# Tuning a minibinder against a bacterial GatB/YqeY domain

The target, a bacterial GatB/YqeY domain-containing protein: MSLKAQLMDDMKAAMKAKEDGKQKLAVIRMVRSAIRQTEIDGQKELDDNDIIALISKEVKMRKDSIDEFKKGGREDLVAQTEAEIAVLMPYLPEQLSEEEVRALVKEAIAVTNATTPKDMGKVMGQLMPKVKGRADGKMVNTIVKELLG

The starting minibinder, 69 residues long: DEERDILIEEIRAAFRTAMMRLLSALKRRGVSLERRNEVLNFTSPAFERFIRALARALEREEESDDDDD

A model of the two together, with the target as the first chain:
């Protein structure tokens, strides 16, 4: 079943749950709206990998914002944001550890014969299908720079 | 009424997302944590006042089916 179909089914289930599904419904509708807008802007249909990337970006933004909200003393926003992440995480594939990312980066460097930071684009091109939605992009970039430098 | 509550909840989620993006943009431009907290503390109560006003306006529209011409 595609992620679009799963999001639709989960939206319908959240609607039937009424009060208990209200927050989940809001998050799912936000994701579906972002998908439609991206498809309109890009004039193409998003596949599961594209949707995973979209959701992963939303999760990362929310994790970063939790740190900001904590520093601002806004524990109410922290709780609400954590609940939103909990709705989104099931749509993402199992996350990679730093050690697993390092292994994939070493493999990508070997496959591309990369030797310097100028080869970053070749390494990232080989690597992205394997880490998309499974690892923090900043962490991946840091590890690639470390191993190429 | 259920539909109204769903709409209000969607607007709340949209506001949280917009606030997150605003704070992230301010951080990228080097705006200090203290000033970002000022933005957060100003906008949150203003948004809650807006939500209360919207909810009251939607209730008045439901109660007022009369022609207002």
């Amino acid at each position: 079943m595609s992620l679009k179909a799963q999001l639709m089914d989960d939206m319908k289930a959240a609607m039937k749950a009424k009060e208990d599904g209200k927050q989940k419904l809001a998050v799912i509708r936000m994701v579906r709206s972002a998908i439609r807008q991206t498809e309109i802007d890009g004039q193409k249909e998003l596949d599961d990998n594209d949707i995973i990337a979209l959701i992963s970006k939303e999760v990362k933004m929310r994790k970063d914002s939790i740190d900001e909200f904590k520093k601002g003393g806004r524990e109410d926003l922290v709780a609400q944001t954590e609940a939103e992440i909990a709705v989104l995480m099931p749509y993402l594939p199992e996350q990679l550890s730093e050690e697993e990312v390092r292994a994939l980066v070493k493999e990508a460097i070997a496959v591309t014969n990369a030797t310097t930071p100028k080869d970053m684009g070749k390494v990232m091109g080989q690597l992205m299908p394997k880490v998309k939605g499974r690892a923090d992009g900043k962490m991946v970039n840091t590890i690639v720079k470390e191993l190429l430098g | 009424d259920e539909e109204r509550d769903i709409l209000i909840e969607e607007i709340r989620a949209a506001f949280r997302t917009a606030m997150m993006r605003l704070l992230s943009a301010l951080k990228r431009r080097g705006v200090s944590l203290e000033r970002r907290n000022e933005v957060l503390n100003f906008t949150s109560p203003a948004f809650e006042r807006f939500i209360r006003a919207l909810a009251r306006a939607l209730e008045r529209e439901e109660e007022s089916d009369d022609d207002d011409d």

The site is mostly helical. One stretch of the target presents K22, L25, A26, R29 and M30. Another offers M61 and F69 among charged residues such as E58, R62, E68 and K71, followed by loop residue R74 and then Q80, T81 and E84. The binder meets this surface with two helices, the first reaching both stretches and the second lying near target E68 to R74.

Every structure and outcome here is computed, with no binding measurement behind it. At each step, a script mutates the best design so far, which we call the template.

## 1. E10D + S24L

On the binder's first helix, E10 rests against target A26 and forms a salt bridge with target R29, while S24 has no steady partner. How does this pair rate as a change to binding?

Result: Beneficial, by prediction. The variant becomes the template.

The shorter D10 keeps the salt bridge but leaves target A26. L24 settles against target M61 and D64, and binder K27 picks up a salt bridge to target E68. Leucine beside methionine is a natural hydrophobic match, though this step alone cannot divide the credit.

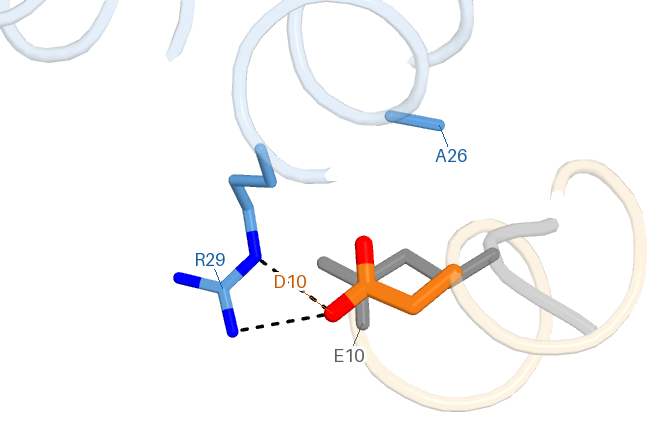
E10D beside target A26 and R29, with the old side chain in gray, the new one in orange and target residues in blue. Here and below, any dashes link polar atoms that lie close in one sampled model; some don't hold up in repeat predictions, and the text doesn't count them.

## 2. E9Y + R36L

Binder E9 pairs with target K22. On the second helix, R36 pairs with target E68 while sitting near the like-charged K71. Does the variant bind better or worse than the template?

Result: Worse, the prediction says, so the template stays.

Y9 still lies against target K22, touches Q23 and hydrogen-bonds to E19. L36 finds no steady contact. Two salt bridges are gone, and the one at binder position 36 gets no replacement, which may be the larger cost.

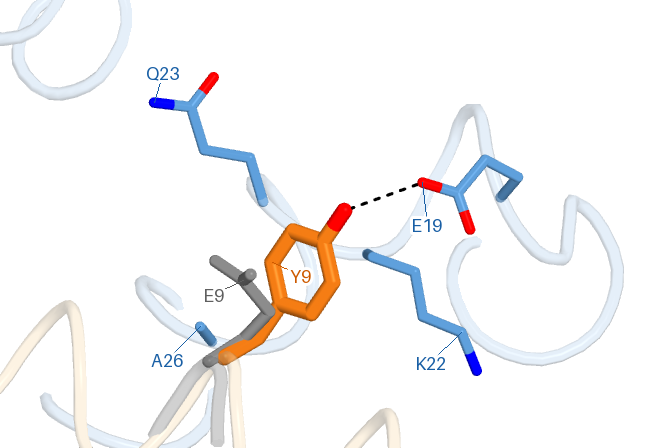
E9Y with target E19, K22, Q23 and A26.

## 3. D10E

Binder D10 forms a salt bridge with target R29, and this mutation restores the original glutamate. Is it a gain, a loss or neutral?

Result: Neutral in the model. The template keeps D10.

E10 holds the same bridge and reaches target A26 again. Since this variant is simply the starting design with S24L, the leucine probably accounts for the improvement in step 1.

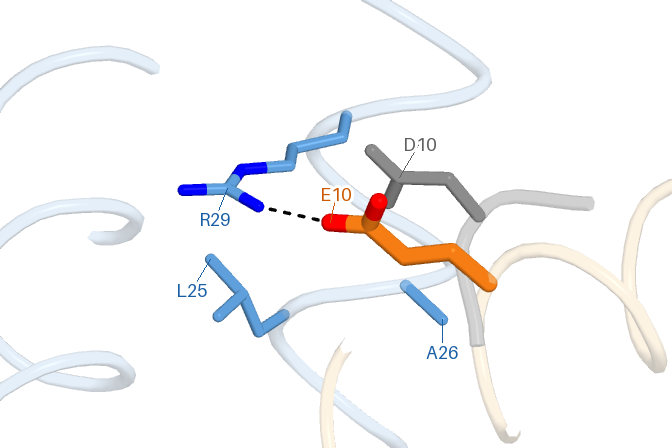
D10E with target L25, A26 and R29.

## 4. R21E + L24I

Binder R21 forms a salt bridge with target E58 and leans on M61. Its neighbor L24 touches target M61 and D64. What do these mutations do to the interaction?

Result: They are predicted to loosen it, and neither is kept.

I24 touches the same residues as leucine. E21 still reaches target M61 but loses the bridge, putting an acid where the target's E58 had a positive partner. The charge reversal is the likelier culprit, although isoleucine's different shape could also matter.

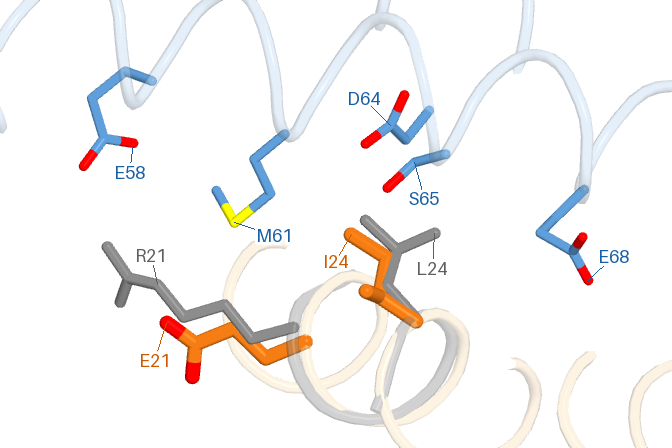
R21E and L24I with target E58, M61, D64, S65 and E68.

## 5. L33Q

L33, on the binder's second helix, sits against target K71. How does a glutamine there fare?

Result: It is expected to fare better, and Q33 joins the template.

Q33 also sits against target K71, and a few polar contacts disappear elsewhere, including the bridge from binder K27 to target E68. The contacts don't explain the gain. A polar side chain may simply be more comfortable beside a lysine.

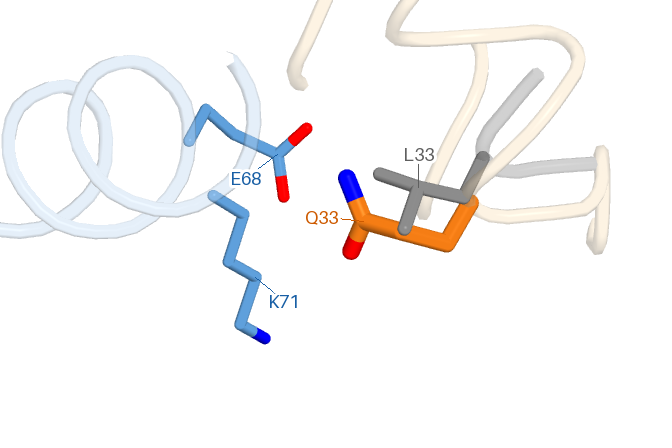
L33Q with target E68 and K71.

## 6. K27Y + S44P

Binder K27 now lies close to target K71, a like charge, and binder S44 hydrogen-bonds to target R74. How should we rate this pair?

Result: Very harmful, according to the prediction. The template is unchanged.

Y27 only grazes target E68, and P44 has no steady contact. Proline removes the serine's hydrogen bond and lacks the backbone NH that a helix relies on, so it may distort the second helix. The tyrosine could share the blame.

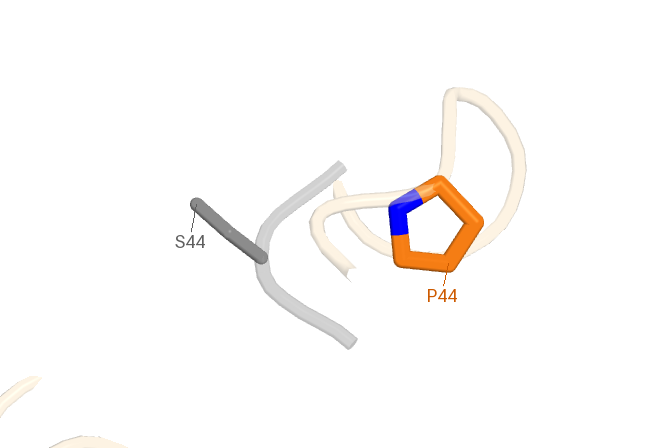
S44P, with the old binder laid onto the new pose and no target residue close enough to draw.

## 7. D5Y + K27P

Near the start of the binder's first helix, D5 just brushes target K22. Farther along, K27 remains near target K71. Is binding better or worse with both replaced?

Result: Worse, as modelled. Both mutations are dropped.

Y5 makes fuller contact with target K22, while P27 hardly reaches E68. A proline within the binder's main contact helix is a plausible cause, though its effect is not separated from the tyrosine's.

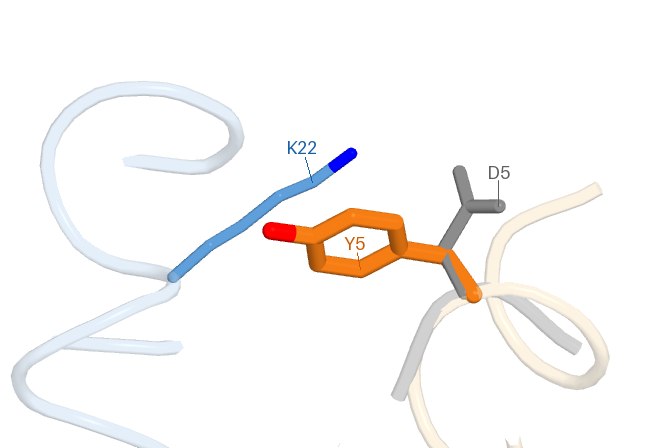
D5Y with target K22.

## 8. K27Y + R36Q

Binder K27 and R36 both sit near target K71, and R36 also lies against target E68 in a salt bridge. Does removing both positive charges count as a gain, a loss or neither?

Result: A large predicted loss, so the template stands.

The variant has no reliable modelled placement on the target, leaving no new contacts to read. One might expect relief from repulsion by target K71, but the mutations also remove two possible partners for E68. Both appear unpromising given steps 2 and 6, yet neither is tested alone.

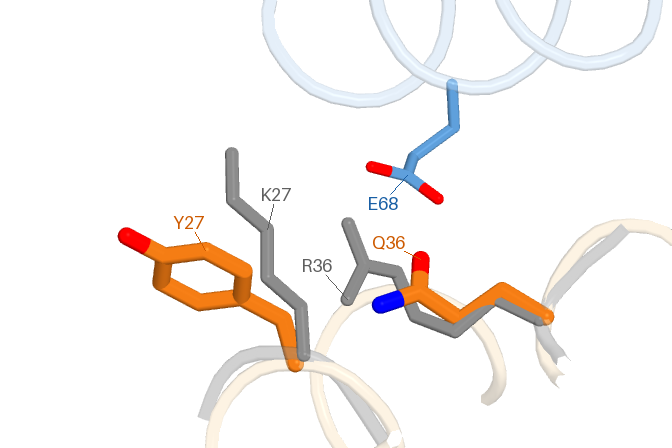
K27Y and R36Q near target E68, with the variant laid onto the earlier design's pose.

## 9. L24S + N37R

Binder L24 covers target M61 and D64, and binder N37 hydrogen-bonds to the backbone of target K71. What happens to the interaction when both change?

Result: It loosens sharply in the prediction. We keep the template.

S24 again has no steady partner, and R37 touches target G72 without making the backbone bond. Losing the leucine probably hurts, in line with steps 1 and 3. Adding arginine near the target's positive K71 and R74 may compound the damage.

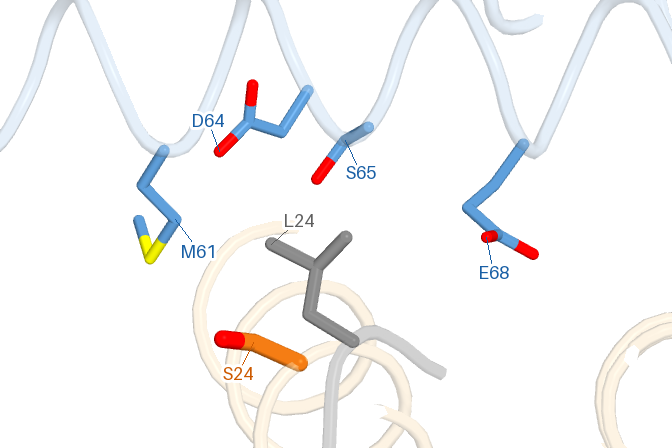
L24S with target M61, D64, S65 and E68.

## 10. E9R

Binder E9 lies against target K22. How does the design fare with that charge reversed?

Result: About equally, by prediction, and E9 stays.

R9 keeps the contact with target K22 and forms a salt bridge with E19. With both charges available nearby, this position seems able to accept either. That tolerance also points toward R36L as the trouble in step 2, without proving it.

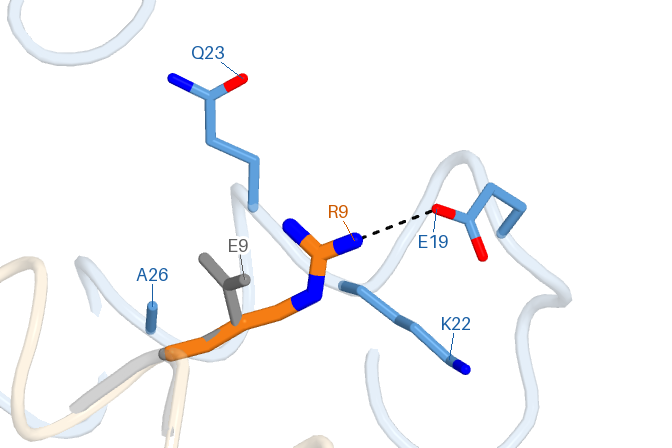
E9R with target E19, K22, Q23 and A26.

## 11. D5Q + D10Y

Binder D5 makes only glancing contact with target K22, while D10 holds its salt bridge to target R29. How does replacing both acids rate?

Result: Most likely neutral for predicted binding. Neither mutation is carried forward.

Q5 rests on target K22, and Y10 spreads across target A26, R29 and M30. The added packing may offset the lost bridge, which suggests that binder position 10 need not be acidic.

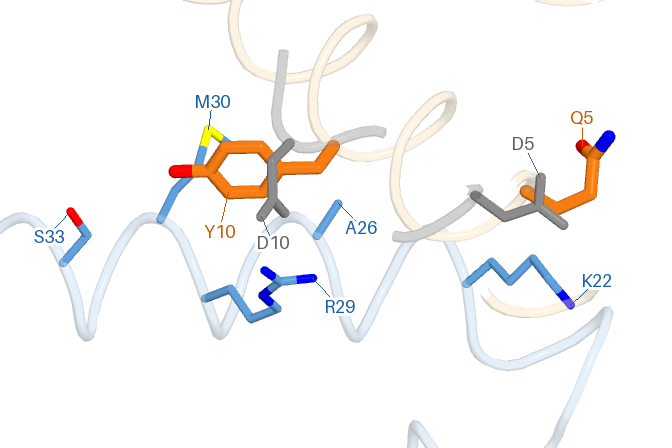
D5Q and D10Y with target K22, A26, R29, M30 and S33.

## 12. A13V + S44V

A13, on the binder's first helix, scarcely reaches target A26. S44, on the second, hydrogen-bonds to target R74. Do two valines leave binding better or worse?

Result: Better, in the model. Both enter the template.

V13 fits against target A26 and M30, a nonpolar patch that alanine seems too small to cover. V44 trades the hydrogen bond for packing against target R74, so that bond appears dispensable. Either valine, or both, could be responsible.

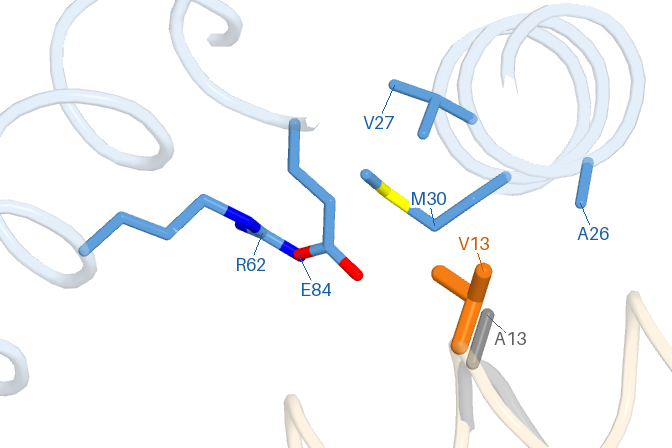
A13V with target A26, V27, M30, R62 and E84.

## 13. D5Y + L23A

Binder D5 still only skims target K22, and binder L23 rests against the ring of target F69. Is this variant a gain, a loss or neutral?

Result: A large loss is predicted, and the template carries on.

Y5 touches target E19 and K22 and hydrogen-bonds to the backbone at K18 and K22. A23 loses target F69 and just grazes E68. Uncovering the phenylalanine probably outweighs the new contacts at the edge, although D5Y also appears in the losing variant of step 7 and cannot be cleared.

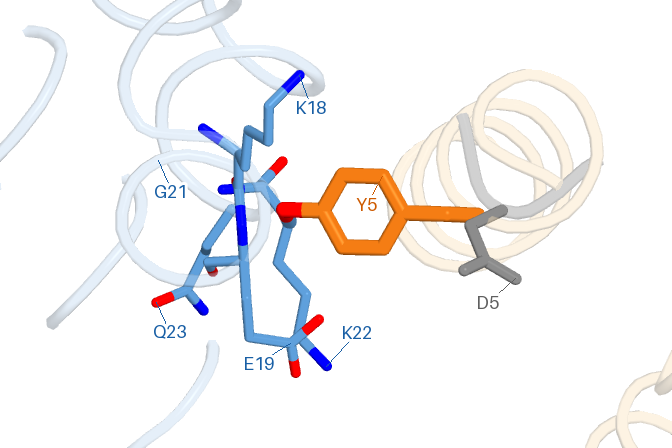
D5Y with target K18, E19, G21, K22 and Q23.

## 14. N41H

On the binder's second helix, N41 lightly touches target G72 and R74. What does histidine do to the interaction?

Result: Nothing notable; the modelled interaction holds. N41 remains.

H41 hydrogen-bonds to the backbone of target G72. Such a bond at the rim may be worth little, since water can satisfy the same groups.

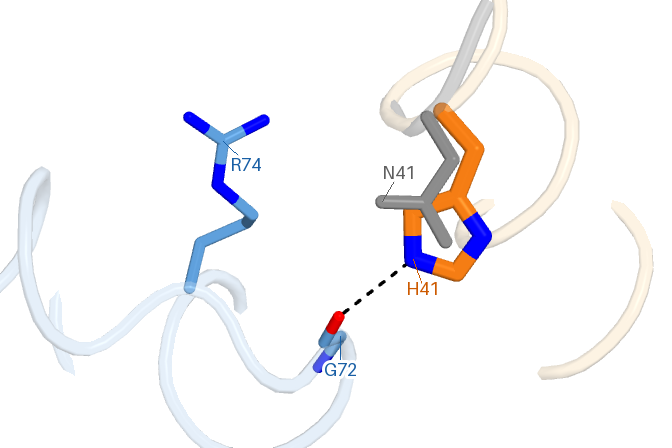
N41H with target G72 and R74.

## 15. M20E + Q33H

Binder M20 nestles among target M61, R62, S65, F69 and T81, while binder Q33 rests on target K71. How does this variant fare against the template?

Result: It is predicted to fare far worse and is set aside.

H33 keeps the contact with target K71. E20 loses target R62 and T81 and sits near the like-charged E84, while binder L23 slips off F69 and binder N37 loses its backbone bond. Placing a charge in this partly hydrophobic pocket is the likeliest cause, though the histidine is not tested separately.

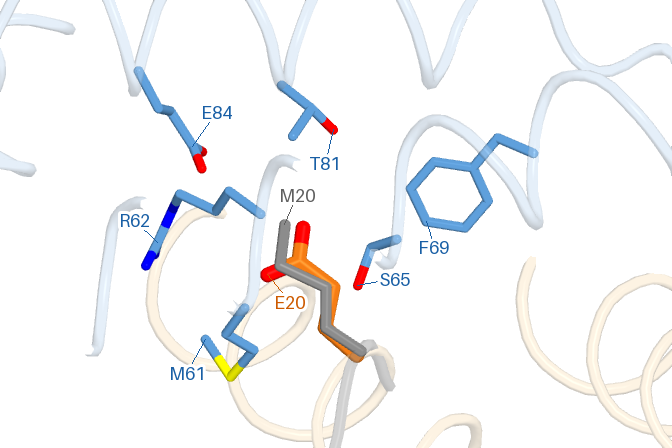
M20E with target M61, R62, S65, F69, T81 and E84.

## 16. R29Q + D68L

The binder's own R29, on its first helix, and D68, near its C-terminus, have no steady contact with the target. How do these mutations rate?

Result: Neutral, most likely, as computed. The template stays.

Neither new side chain engages the target, which fits the outcome. Elsewhere, binder E48 gains a salt bridge to target R74 but also approaches the like-charged D76.

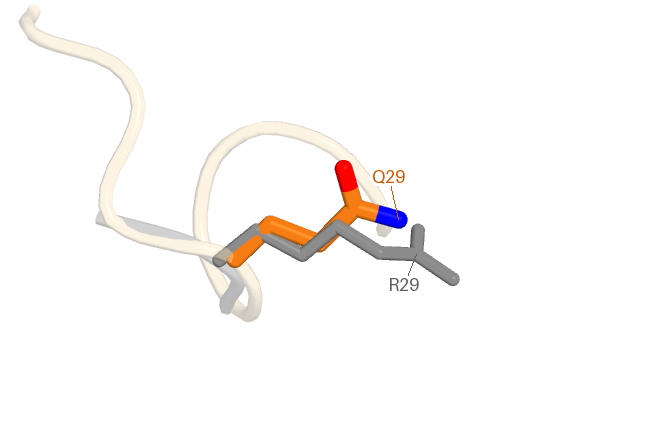
Binder R29Q, with no target residue close enough to draw.

## The final design

The best design comes from step 12 and carries E10D + A13V + S24L + L33Q + S44V. It is predicted to bind far better than the start, with a confidently modelled interface.

Its sequence: DEERDILIEDIRVAFRTAMMRLLLALKRRGVSQERRNEVLNFTVPAFERFIRALARALEREEESDDDDD

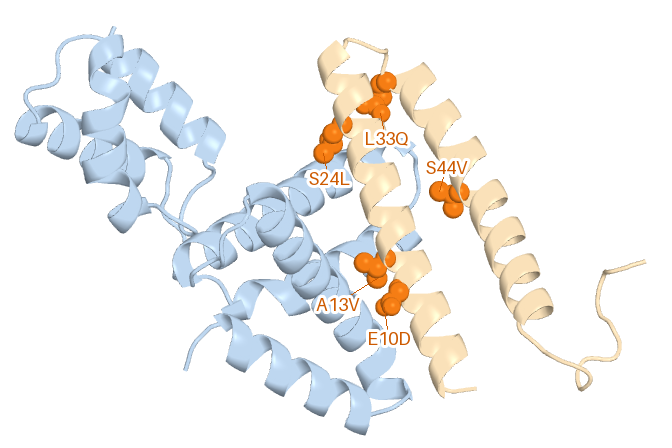
The final complex, with the target in pale blue, the binder in pale orange and side chains that differ from the start as orange spheres.

## What this target wants

The predictions favor a hydrophobic center on the binder's first helix. M20 fills the pocket between target M61 and F69, M19 and L23 rest on F69, and L24 covers M61. Leucine at binder position 24 is among the best-supported choices. Valines at binder positions 13 and 44, facing target A26 and M30 and target R74 respectively, are favored as a pair.

Around that center, the favored design matches the target's acids with arginines: binder R16 with E84, R21 with E58, and R36 with E68. Near target K71, the predictions prefer glutamine to leucine at binder position 33, and binder N37 supplies a hydrogen bond to the backbone. Binder positions 9, 10 and 41 look more forgiving.

The predictions argue against an acid at binder position 20 or 21, small side chains at 23 or 24, removing R36, and prolines within the helices. Every variant that replaces binder K27 also fares worse, despite that lysine's closeness to target K71. These warnings all come from paired mutations, so the blame on any single residue remains an inference.